# Lecture notes: an antibody Fv against a DUF427 domain-containing protein

The target is a DUF427 domain-containing protein from Burkholderiales.

Target sequence: MKAIWNGAVLADSDDIVVVGGDQYFPEAALQRTHTSFSNHRSSSERGQAHYLSLFVNGEFNADAVWFYPEPAEEYPELKGRVAFWKGVQIVD

Starting antibody, heavy chain (HC) and light chain (LC): VH: EVQLVQSGAEVKKPGESLKISCKGSGYKFTDYDIGWVRQMPGKGLEWMGIIDPHRSFTRYSPSFQGQVTISADKSISTAYLQWSSLKASDTAMYYCARNDHLTGGSDFWGQGTLVTVSS VL: DIQMTQSPSSLSASVGDRVTITCRASQSVGDQLNWYQQKPGKAPKLLIYAASILQSGVPSRFSGSGSGTDFTLTISSLQPEDFATYYCQQIPSGPWTFGQGTKVEVK

This is the structural model for those sequences.
Amino acid sequence: MKAIWNGAVLADSDDIVVVGGDQYFPEAALQRTHTSFSNHRSSSERGQAHYLSLFVNGEFNADAVWFYPEPAEEYPELKGRVAFWKGVQIVD
Amino acid sequence: EVQLVQSGAEVKKPGESLKISCKGSGYKFTDYDIGWVRQMPGKGLEWMGIIDPHRSFTRYSPSFQGQVTISADKSISTAYLQWSSLKASDTAMYYCARNDHLTGGSDFWGQGTLVTVSS
Amino acid sequence: DIQMTQSPSSLSASVGDRVTITCRASQSVGDQLNWYQQKPGKAPKLLIYAASILQSGVPSRFSGSGSGTDFTLTISSLQPEDFATYYCQQIPSGPWTFGQGTKVEVK
């Protein structure tokens, strides 16, 4: 599967975990070249989400990538993975 | 293996210019930011500034704005710290460090470059 | 600019002791605080990021807590290799700043 935004492949992997309809890519598959640090946080039953922003071809997409550095005990499969939203396309 | 290898120690006189280097290997250089940290003899750590080598975006600590130039050449995986006119107070150890976009932390550091400025 | 003040500036401890180091920010930094260890003649090593998250490969005897302005690094049972200087660092926005350091010495 590939995650694509504004003409760039953000991640490409066959090792996908699906939780709640969200596709989780291995963190190692993330093209960090397109990312920047974000201090945004959110909390849910999955734990505390941390975020990355995207900067691709001069366009900024705030907090478009999320991950759980320490996922809730019920979601160990989320550790070491990233997911995408805010217009990032997931294609096969 | 991730490594940051810095250029060798420098002995300079006040008023001379200097450019020191930090070469990254074992990872994709544009995936991370590079920060520079000063440590004066017997003192703590001082963050000087940071560069995104993919975009050449730089940010400086206010104490170092206009005092140094941070740059990178991504084609050779190298970041630089440069002075146009050294002062005796620039005598210090200078570290480069790789800054992770996920954590905001500096997870790998160079070995340091000792710069001595004396008349 | 945000100032980071560490306490104590130095302490003496024995192997096996519980060691606590504090860091105070002059204004809130949320959870945007890292901890580093530095041994003499060596580059710093990242221990903890986001106030409480252990960096990969760091022993579990290290832990961090706090948010806003008041932060704590704890070593639950001091080991011989833990005698070093420890620095906190705020990172989120504006200039990054380190605390002045806390030296942990052999008693």
């Amino acid at each position: 599967m590939k995650a694509i935004w504004n003409g760039a492949v953000l991640a490409d992997s066959d090792d996908i975990v699906v939780v709640g309809g969200d596709q989780y890519f291995p963190e190692a598959a993330l093209q960090r070249t397109h990312t920047s640090f974000s201090n945004h946080r959110s909390s849910s039953e999955r734990g505390q989400a941390h975020y990355l922003s995207l900067f691709v071809n001069g366009e900024f997409n705030a907090d478009a990538v999320w991950f759980y550095p320490e996922p809730a005990e019920e979601y160990p499969e989320l550790k070491g993975r990233v997911a995408f939203w805010k217009g990032v396309q997931i294609v096969d | 293996e991730v490594q940051l290898v810095q250029s060798g120690a420098e002995v300079k006189k006040p008023g001379e210019s200097l450019k020191i280097s930090c070469k990254g290997s074992g990872y994709k250089f544009t995936d991370y930011d590079i920060g520079w940290v000063r440590q004066m003899p017997g003192k703590g750590l001082e963050w000087m500034g940071i560069i995104d080598p993919h975009r050449s975006f730089t940010r400086y600590s206010p104490s170092f704005q206009g005092q140094v130039t941070i740059s990178a050449d991504k084609s050779i995986s190298t970041a630089y710290l440069q002075w146009s006119s050294l002062k005796a107070s620039d005598t210090a150890m200078y570290y480069c460090a790789r800054n992770d976009h996920l954590t905001g932390g500096s997870d790998f550091w160079g070995q340091g470059t000792l710069v001595t400025v004396s008349s | 600019d945000i100032q980071m003040t560490q306490s104590p500036s130095s302490l003496s401890a024995s192997v096996g002791d519980r060691v606590t180091i504090t860091c105070r920010a002059s204004q809130s930094v949320g959870d945007q605080l890292n901890w580093y260890q530095q041994k003499p003649g060596k580059a710093p090593k990242l221990l903890i990021y986001a106030a409480s998250i252990l960096q990969s490969g760091v022993p579990s005897r290290f832990s961090g807590s706090g948010s806003g302005t008041d932060f704590t690094l704890t070593i639950s049972s001091l080991q011989p290799e833990d005698f070093a200087t420890y620095y906190c660092q705020q990172i989120p926005s504006g200039p990054w700043t380190f605390g002045q350091g806390t030296k942990v010495e052999v008693k």

Residues are numbered sequentially along each chain. Every structure and every outcome below was computed, not measured, so any predicted effect on binding may turn out to be wrong.

## HC CDR-H1 and CDR-H2 beside target R32 and T33

The first mutant carried the swap HC Y32F, in CDR-H1. It was predicted to bind about as well as the starting antibody, which therefore stayed as the working design, the version on which the next mutant was built. Y32 had lain against target R32, and F32 made little contact with it. The two side chains differ only by a hydroxyl, and the starting Y32 had no hydrogen bond to the target to lose, which probably explains the small effect.

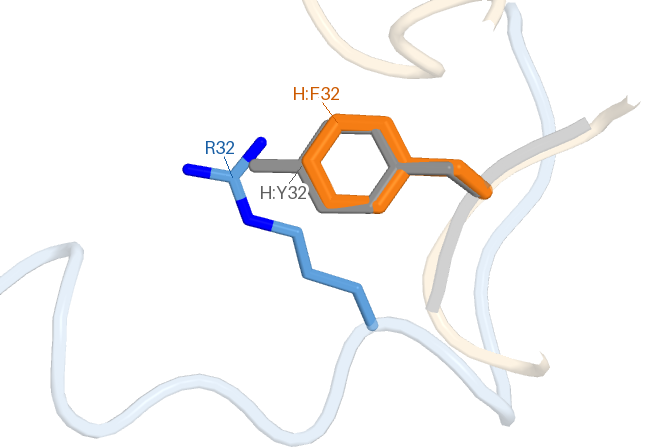
HC Y32F beside target R32, with the old side chain in gray, the new one in orange and the target residue in blue. The close-ups each come from a single predicted structure, whose polar contacts are dashed; some don't hold up in repeat predictions, and the text doesn't count them.

The next swap was HC H54A, in CDR-H2. The calculation favored it, and A54 was carried forward into the working design. H54 had rested against target T33, while the much smaller A54 hardly reached it. On paper this is only a loss, so the contacts do not explain the predicted gain. The result does suggest that the histidine's contact was worth little here.

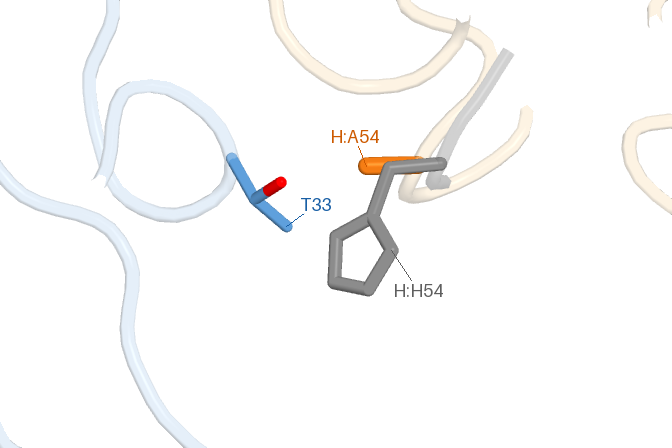
HC H54A beside target T33.

Two swaps were then made together: HC A54L in CDR-H2 and HC D100L in CDR-H3. The double mutant was a far poorer predicted binder, and the working design stayed as it was. Before the change, A54 had little contact with T33, while D100 formed a salt bridge with target R32. The mutant's placement on the target could not be modelled reliably, so no new contacts can be read from it. Leucine carries no charge and cannot replace that salt bridge, which may be part of the reason. The bulkier residue at 54 could also have contributed, and this mutant cannot separate the two.

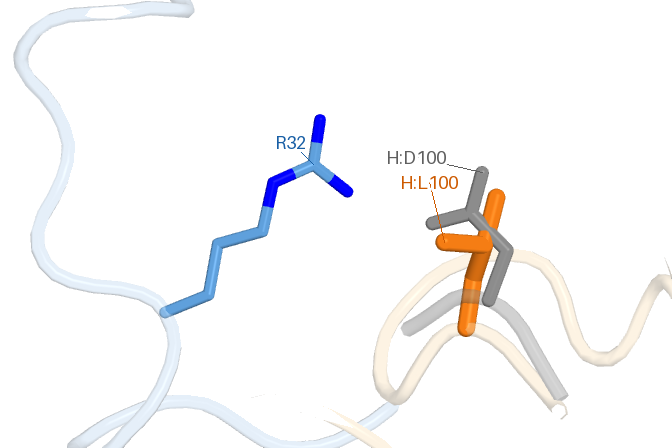
HC D100L laid onto the earlier design's pose, with target R32.

## HC CDR-H3 and the arginine of CDR-H2

The next mutant paired HC L102V, in CDR-H3, with LC D31N, in CDR-L1. It underperformed the working design in silico by a wide margin and was dropped. L102 had been in contact with target E27, R32, L52 and F67, but the shorter V102 kept only L52 and F67. On the light chain, D31 had formed a salt bridge with target R41. N31, which is neutral, hydrogen-bonded to target Q48 instead. Lost hydrophobic contact and lost charge pairing are both plausible causes, and the pair of swaps does not tell us how much each one mattered.

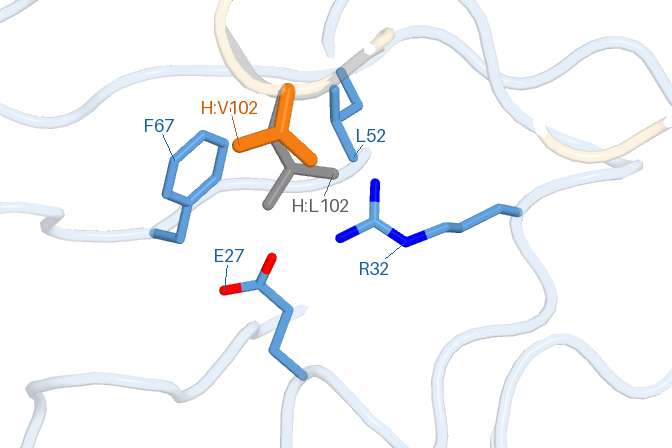
HC L102V with target E27, R32, L52 and F67.

HC R55Q, in CDR-H2, came next. The calculation strongly disfavored it, and R55 was retained. In the working design the R55 side chain hydrogen-bonded to the backbone of target T33, T35 and F55, and it also lay against the F55 ring. No dependable pose was found for the mutant. Glutamine is polar but shorter than arginine and uncharged, so it probably could not stand in for a side chain that served three backbone positions at once.

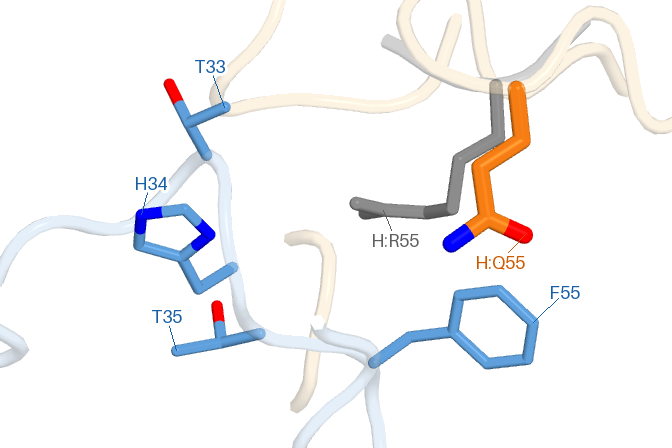
HC R55Q laid onto the earlier design's pose, with target T33, H34, T35 and F55.

HC L102N returned to CDR-H3. A large predicted loss followed, and L102 stayed. The leucine had been touching E27, R32, L52 and F67 on the target. The model gave no trustworthy position for the asparagine mutant. Asparagine is polar, and a likely reason for the loss is that it suits the hydrophobic L52 and F67 poorly.

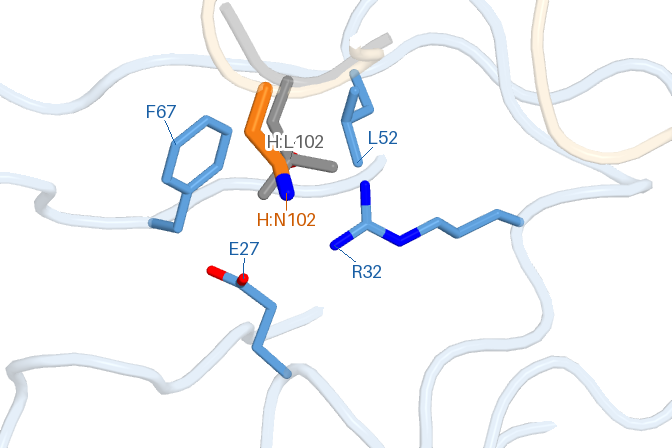
HC L102N laid onto the earlier design's pose, with target E27, R32, L52 and F67.

The same position was then given an aromatic residue, HC L102F. This mutant outperformed the working design in silico and replaced it. F102 kept all four of leucine's contacts and added target L30 and V82. A larger hydrophobic side chain touching more of a largely hydrophobic surface is a reasonable explanation for the predicted gain.

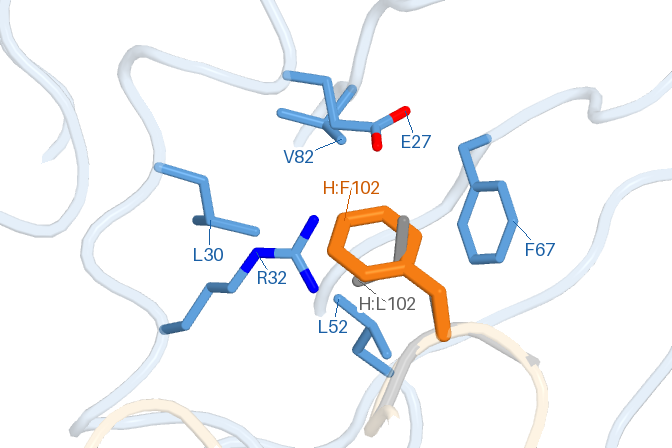
HC L102F with target E27, L30, R32, L52, F67 and V82.

## Around target T33, N39 and the HC 102 site

In CDR-H1, the swap HC T30L was tried. It made no real difference to predicted binding, so T30 stayed in the working design. T30 had hydrogen-bonded to target T33. L30 cannot form a side-chain hydrogen bond and had little contact with T33, and the nearby HC K28 lost its own hydrogen bond to T33 as well. Since the prediction did not move, these bonds probably contributed little.

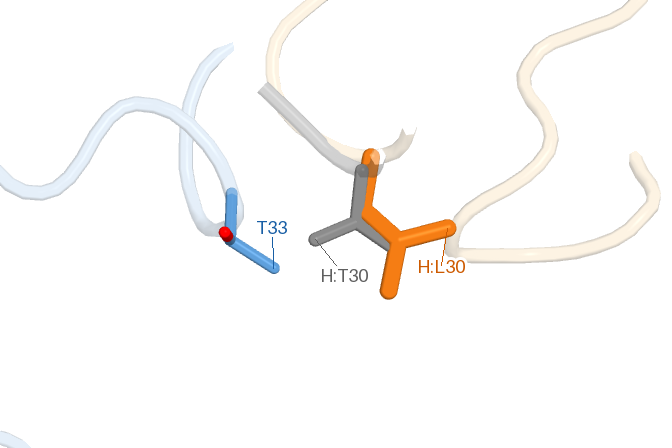
HC T30L beside target T33.

HC F102E put a charged residue in CDR-H3. It was a far poorer predicted binder, and F102 was kept. The phenylalanine had been touching E27, L30, R32, L52, F67 and V82, and the glutamate mutant could not be placed with any confidence. A negative charge among hydrophobic residues, with the target's own acidic E27 close by, is the likely problem. Target R32 is also there, but its positive charge was evidently not enough to rescue the swap in the prediction.

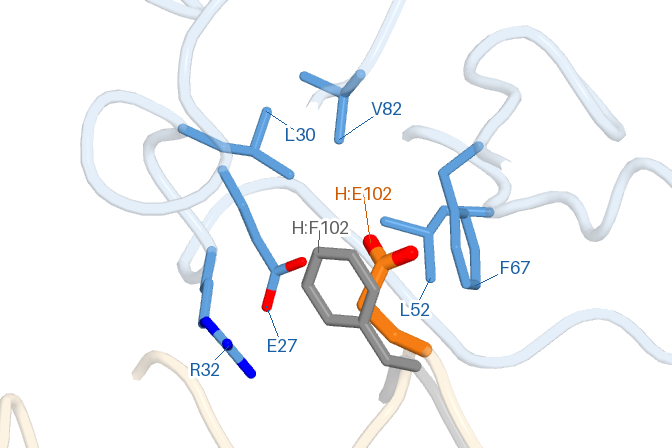
HC F102E laid onto the earlier design's pose, with target E27, L30, R32, L52, F67 and V82.

The light chain was next, with LC Q32A in CDR-L1. Predicted binding was essentially unchanged, and Q32 remained. Q32 had rested against target N39, and the small A32 scarcely met it. The glutamine had formed no hydrogen bond to the target, so trimming it probably gave up little.

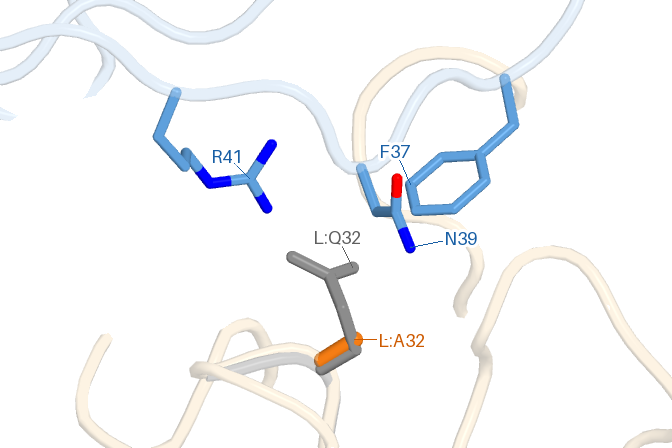
LC Q32A with target F37, N39 and R41.

Two CDR-H3 swaps followed together, HC F102W and HC G104D. The calculation disfavored the pair heavily, and the working design was left alone. F102 had its six target contacts, whereas G104 had only slight contact with target F37. The mutant's pose was too uncertain to interpret. Tryptophan is larger than phenylalanine, and aspartate brings both a side chain and a charge where glycine had neither. Either swap could have done the damage, and this mutant does not say which.

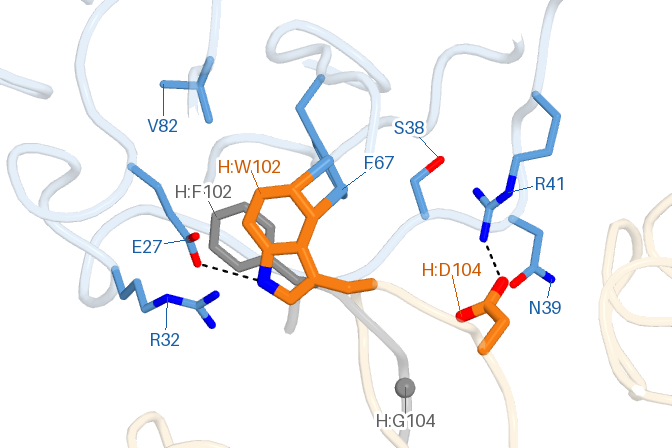
HC F102W and HC G104D with target E27, R32, S38, N39, R41, F67 and V82.

HC R55T tested the CDR-H2 arginine again. It brought a large predicted loss, and R55 was kept. As before, R55 was hydrogen-bonding to the backbone of T33, T35 and F55 and lying against F55, and again the model could not settle the mutant on the target. Threonine can form hydrogen bonds, but it is much shorter than arginine and has no charge. Glutamine had fared just as badly, so polarity alone does not appear to be enough here.

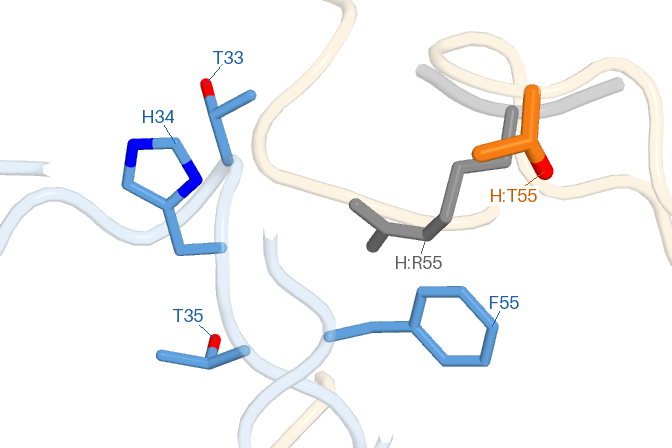
HC R55T laid onto the earlier design's pose, with target T33, H34, T35 and F55.

## LC CDR-L1 and CDR-L3 beside target N39

The next mutant combined LC Q32N, in CDR-L1, with LC P92D, in CDR-L3. It was a better predicted binder, and both swaps entered the working design. Q32 had only lain against target N39. N32 kept that contact and added side-chain hydrogen bonds to the backbone of N39 and to target R41. P92 had hardly touched N39, while D92 hydrogen-bonded to it through both its backbone and its side chain. Elsewhere, LC D31 gained a hydrogen bond to Q48 and the HC T30 backbone gained one to T33, while HC K28 and the HC D31 side chain each lost one to T33. The new polar contacts around N39 probably account for the predicted gain, but the share due to each swap is unknown.

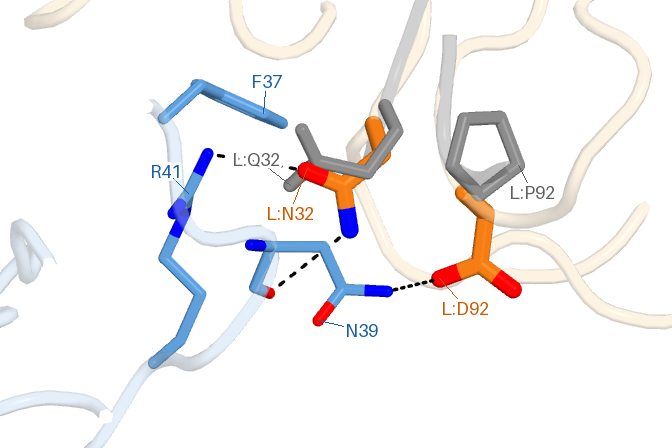
LC Q32N and LC P92D with target F37, N39 and R41.

## HC CDR-H3 from target R32 to F37

HC D100T removed the acidic residue facing target R32. The mutant was predicted to bind less well, and D100 stayed. The salt bridge disappeared, and T100 made little contact with R32. HC Y32 picked up a hydrogen bond to R32, which did not make up for the loss in the prediction. Threonine is neutral, so the missing charge pairing is the likely cause.

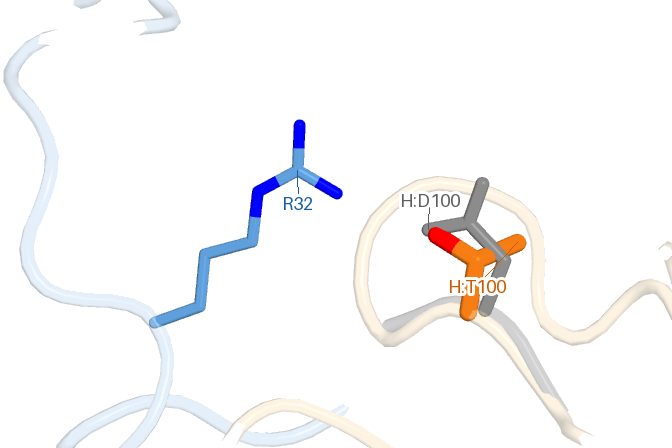
HC D100T beside target R32.

HC H101N, in CDR-H3, was then paired with LC I91V, in CDR-L3. Together they left predicted binding level with the working design, which was not changed. The H101 side chain had hydrogen-bonded to the backbone of target R32 and T35 and to the T35 side chain, and it had touched T35 and S36. N101 kept both hydrogen bonds to T35, exchanged the one to the R32 backbone for one to the F37 backbone, and touched S36 and F37. V91 still lay against F37, as I91 had, and LC W96 joined it there. Asparagine, like histidine, can hydrogen-bond, which may be why so much was preserved.

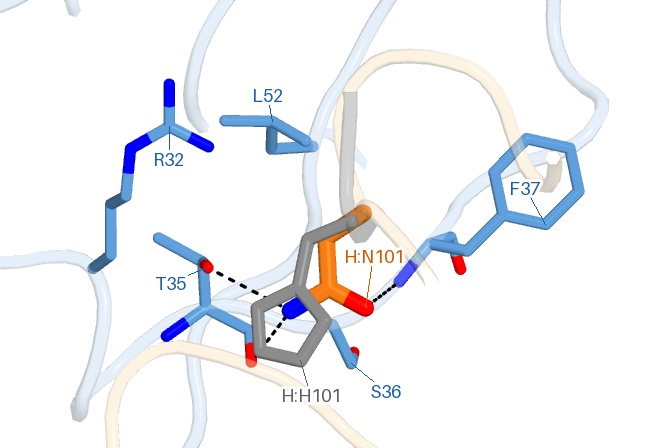
HC H101N with target R32, T35, S36, F37 and L52.

HC F102W was now tested without a partner. It was a far poorer predicted binder, and F102 remained. W102 touched the same six target residues as F102, and HC D31 even gained a hydrogen bond to T33, so the contacts do not explain the result. Tryptophan's extra bulk may fit badly at this site, but that is only an inference.

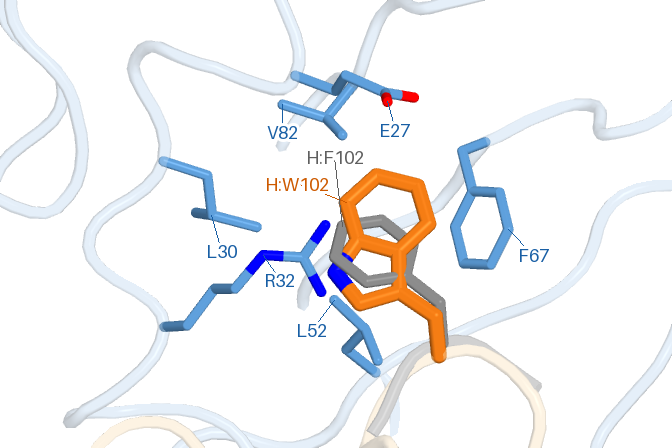
HC F102W with target E27, L30, R32, L52, F67 and V82.

Another pair joined HC F57M, in CDR-H2, to HC H101Y, in CDR-H3. The mutant underperformed in silico, and the working design was kept. M57 still lay against target F55, as F57 had. Y101 touched T35, S36 and F37 but had none of H101's hydrogen bonds, and HC T30 lost both of its bonds to T33. LC D31 gained a contact with R41. The missing hydrogen bonds at 101 are a plausible cause, though the methionine may also have played a part.

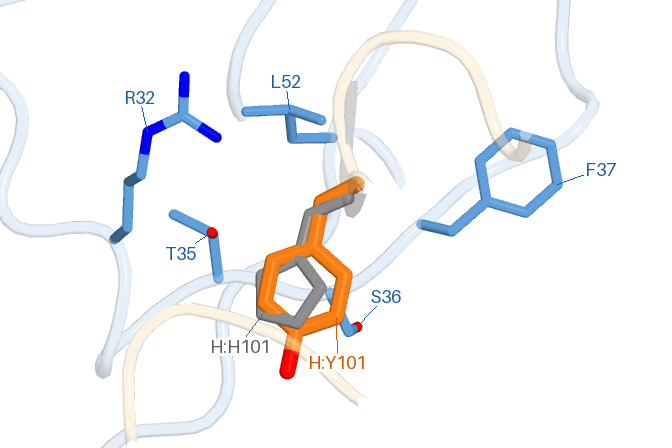
HC H101Y with target R32, T35, S36, F37 and L52.

The best design overall was therefore the one carrying HC H54A, HC L102F, LC Q32N and LC P92D, and it was predicted to bind far better than the starting antibody.

Final design, HC and LC: VH: EVQLVQSGAEVKKPGESLKISCKGSGYKFTDYDIGWVRQMPGKGLEWMGIIDPARSFTRYSPSFQGQVTISADKSISTAYLQWSSLKASDTAMYYCARNDHFTGGSDFWGQGTLVTVSS VL: DIQMTQSPSSLSASVGDRVTITCRASQSVGDNLNWYQQKPGKAPKLLIYAASILQSGVPSRFSGSGSGTDFTLTISSLQPEDFATYYCQQIDSGPWTFGQGTKVEVK

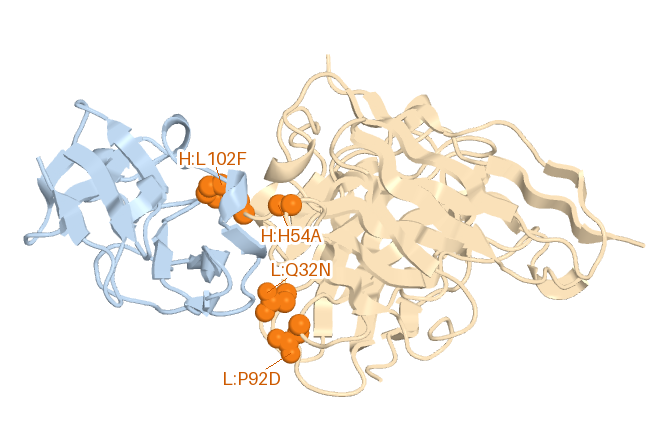
The whole final complex, with the target in pale blue, the binder in pale orange and the side chains that differ from the start shown as orange spheres.

## What this target wants from a binder

The predictions favor a large hydrophobic side chain at HC 102, set among target L30, L52, F67 and V82. Phenylalanine did better than leucine, and asparagine, glutamate and tryptophan were all much worse. Valine also failed, but only alongside a light-chain swap. The advice is to fill this site without polarity, charge or the bulk of tryptophan.

They also favor keeping arginine at HC 55, where it serves the backbone of T33, T35 and F55. Neither glutamine nor threonine could replace it. At HC 100 an acidic residue suits target R32. Threonine there was poorer, and leucine failed in company with a second swap.

HC 101 appears to need a side chain that can hydrogen-bond around T35. Histidine served well and asparagine was tolerated, while tyrosine lost those bonds in a poorer double mutant. Near target N39, asparagine at LC 32 with aspartate at LC 92 was favored as a pair, although their separate effects are unknown. LC D31 pairs with target R41 and is sensibly kept, but its only replacement was tested together with another swap.

Other positions look more forgiving. HC 30 and HC 32 each accepted a swap with no predicted change, and alanine was preferred to histidine at HC 54. A contact on the list is not always worth protecting, and, as tryptophan at HC 102 showed, a full set of contacts does not guarantee a good prediction.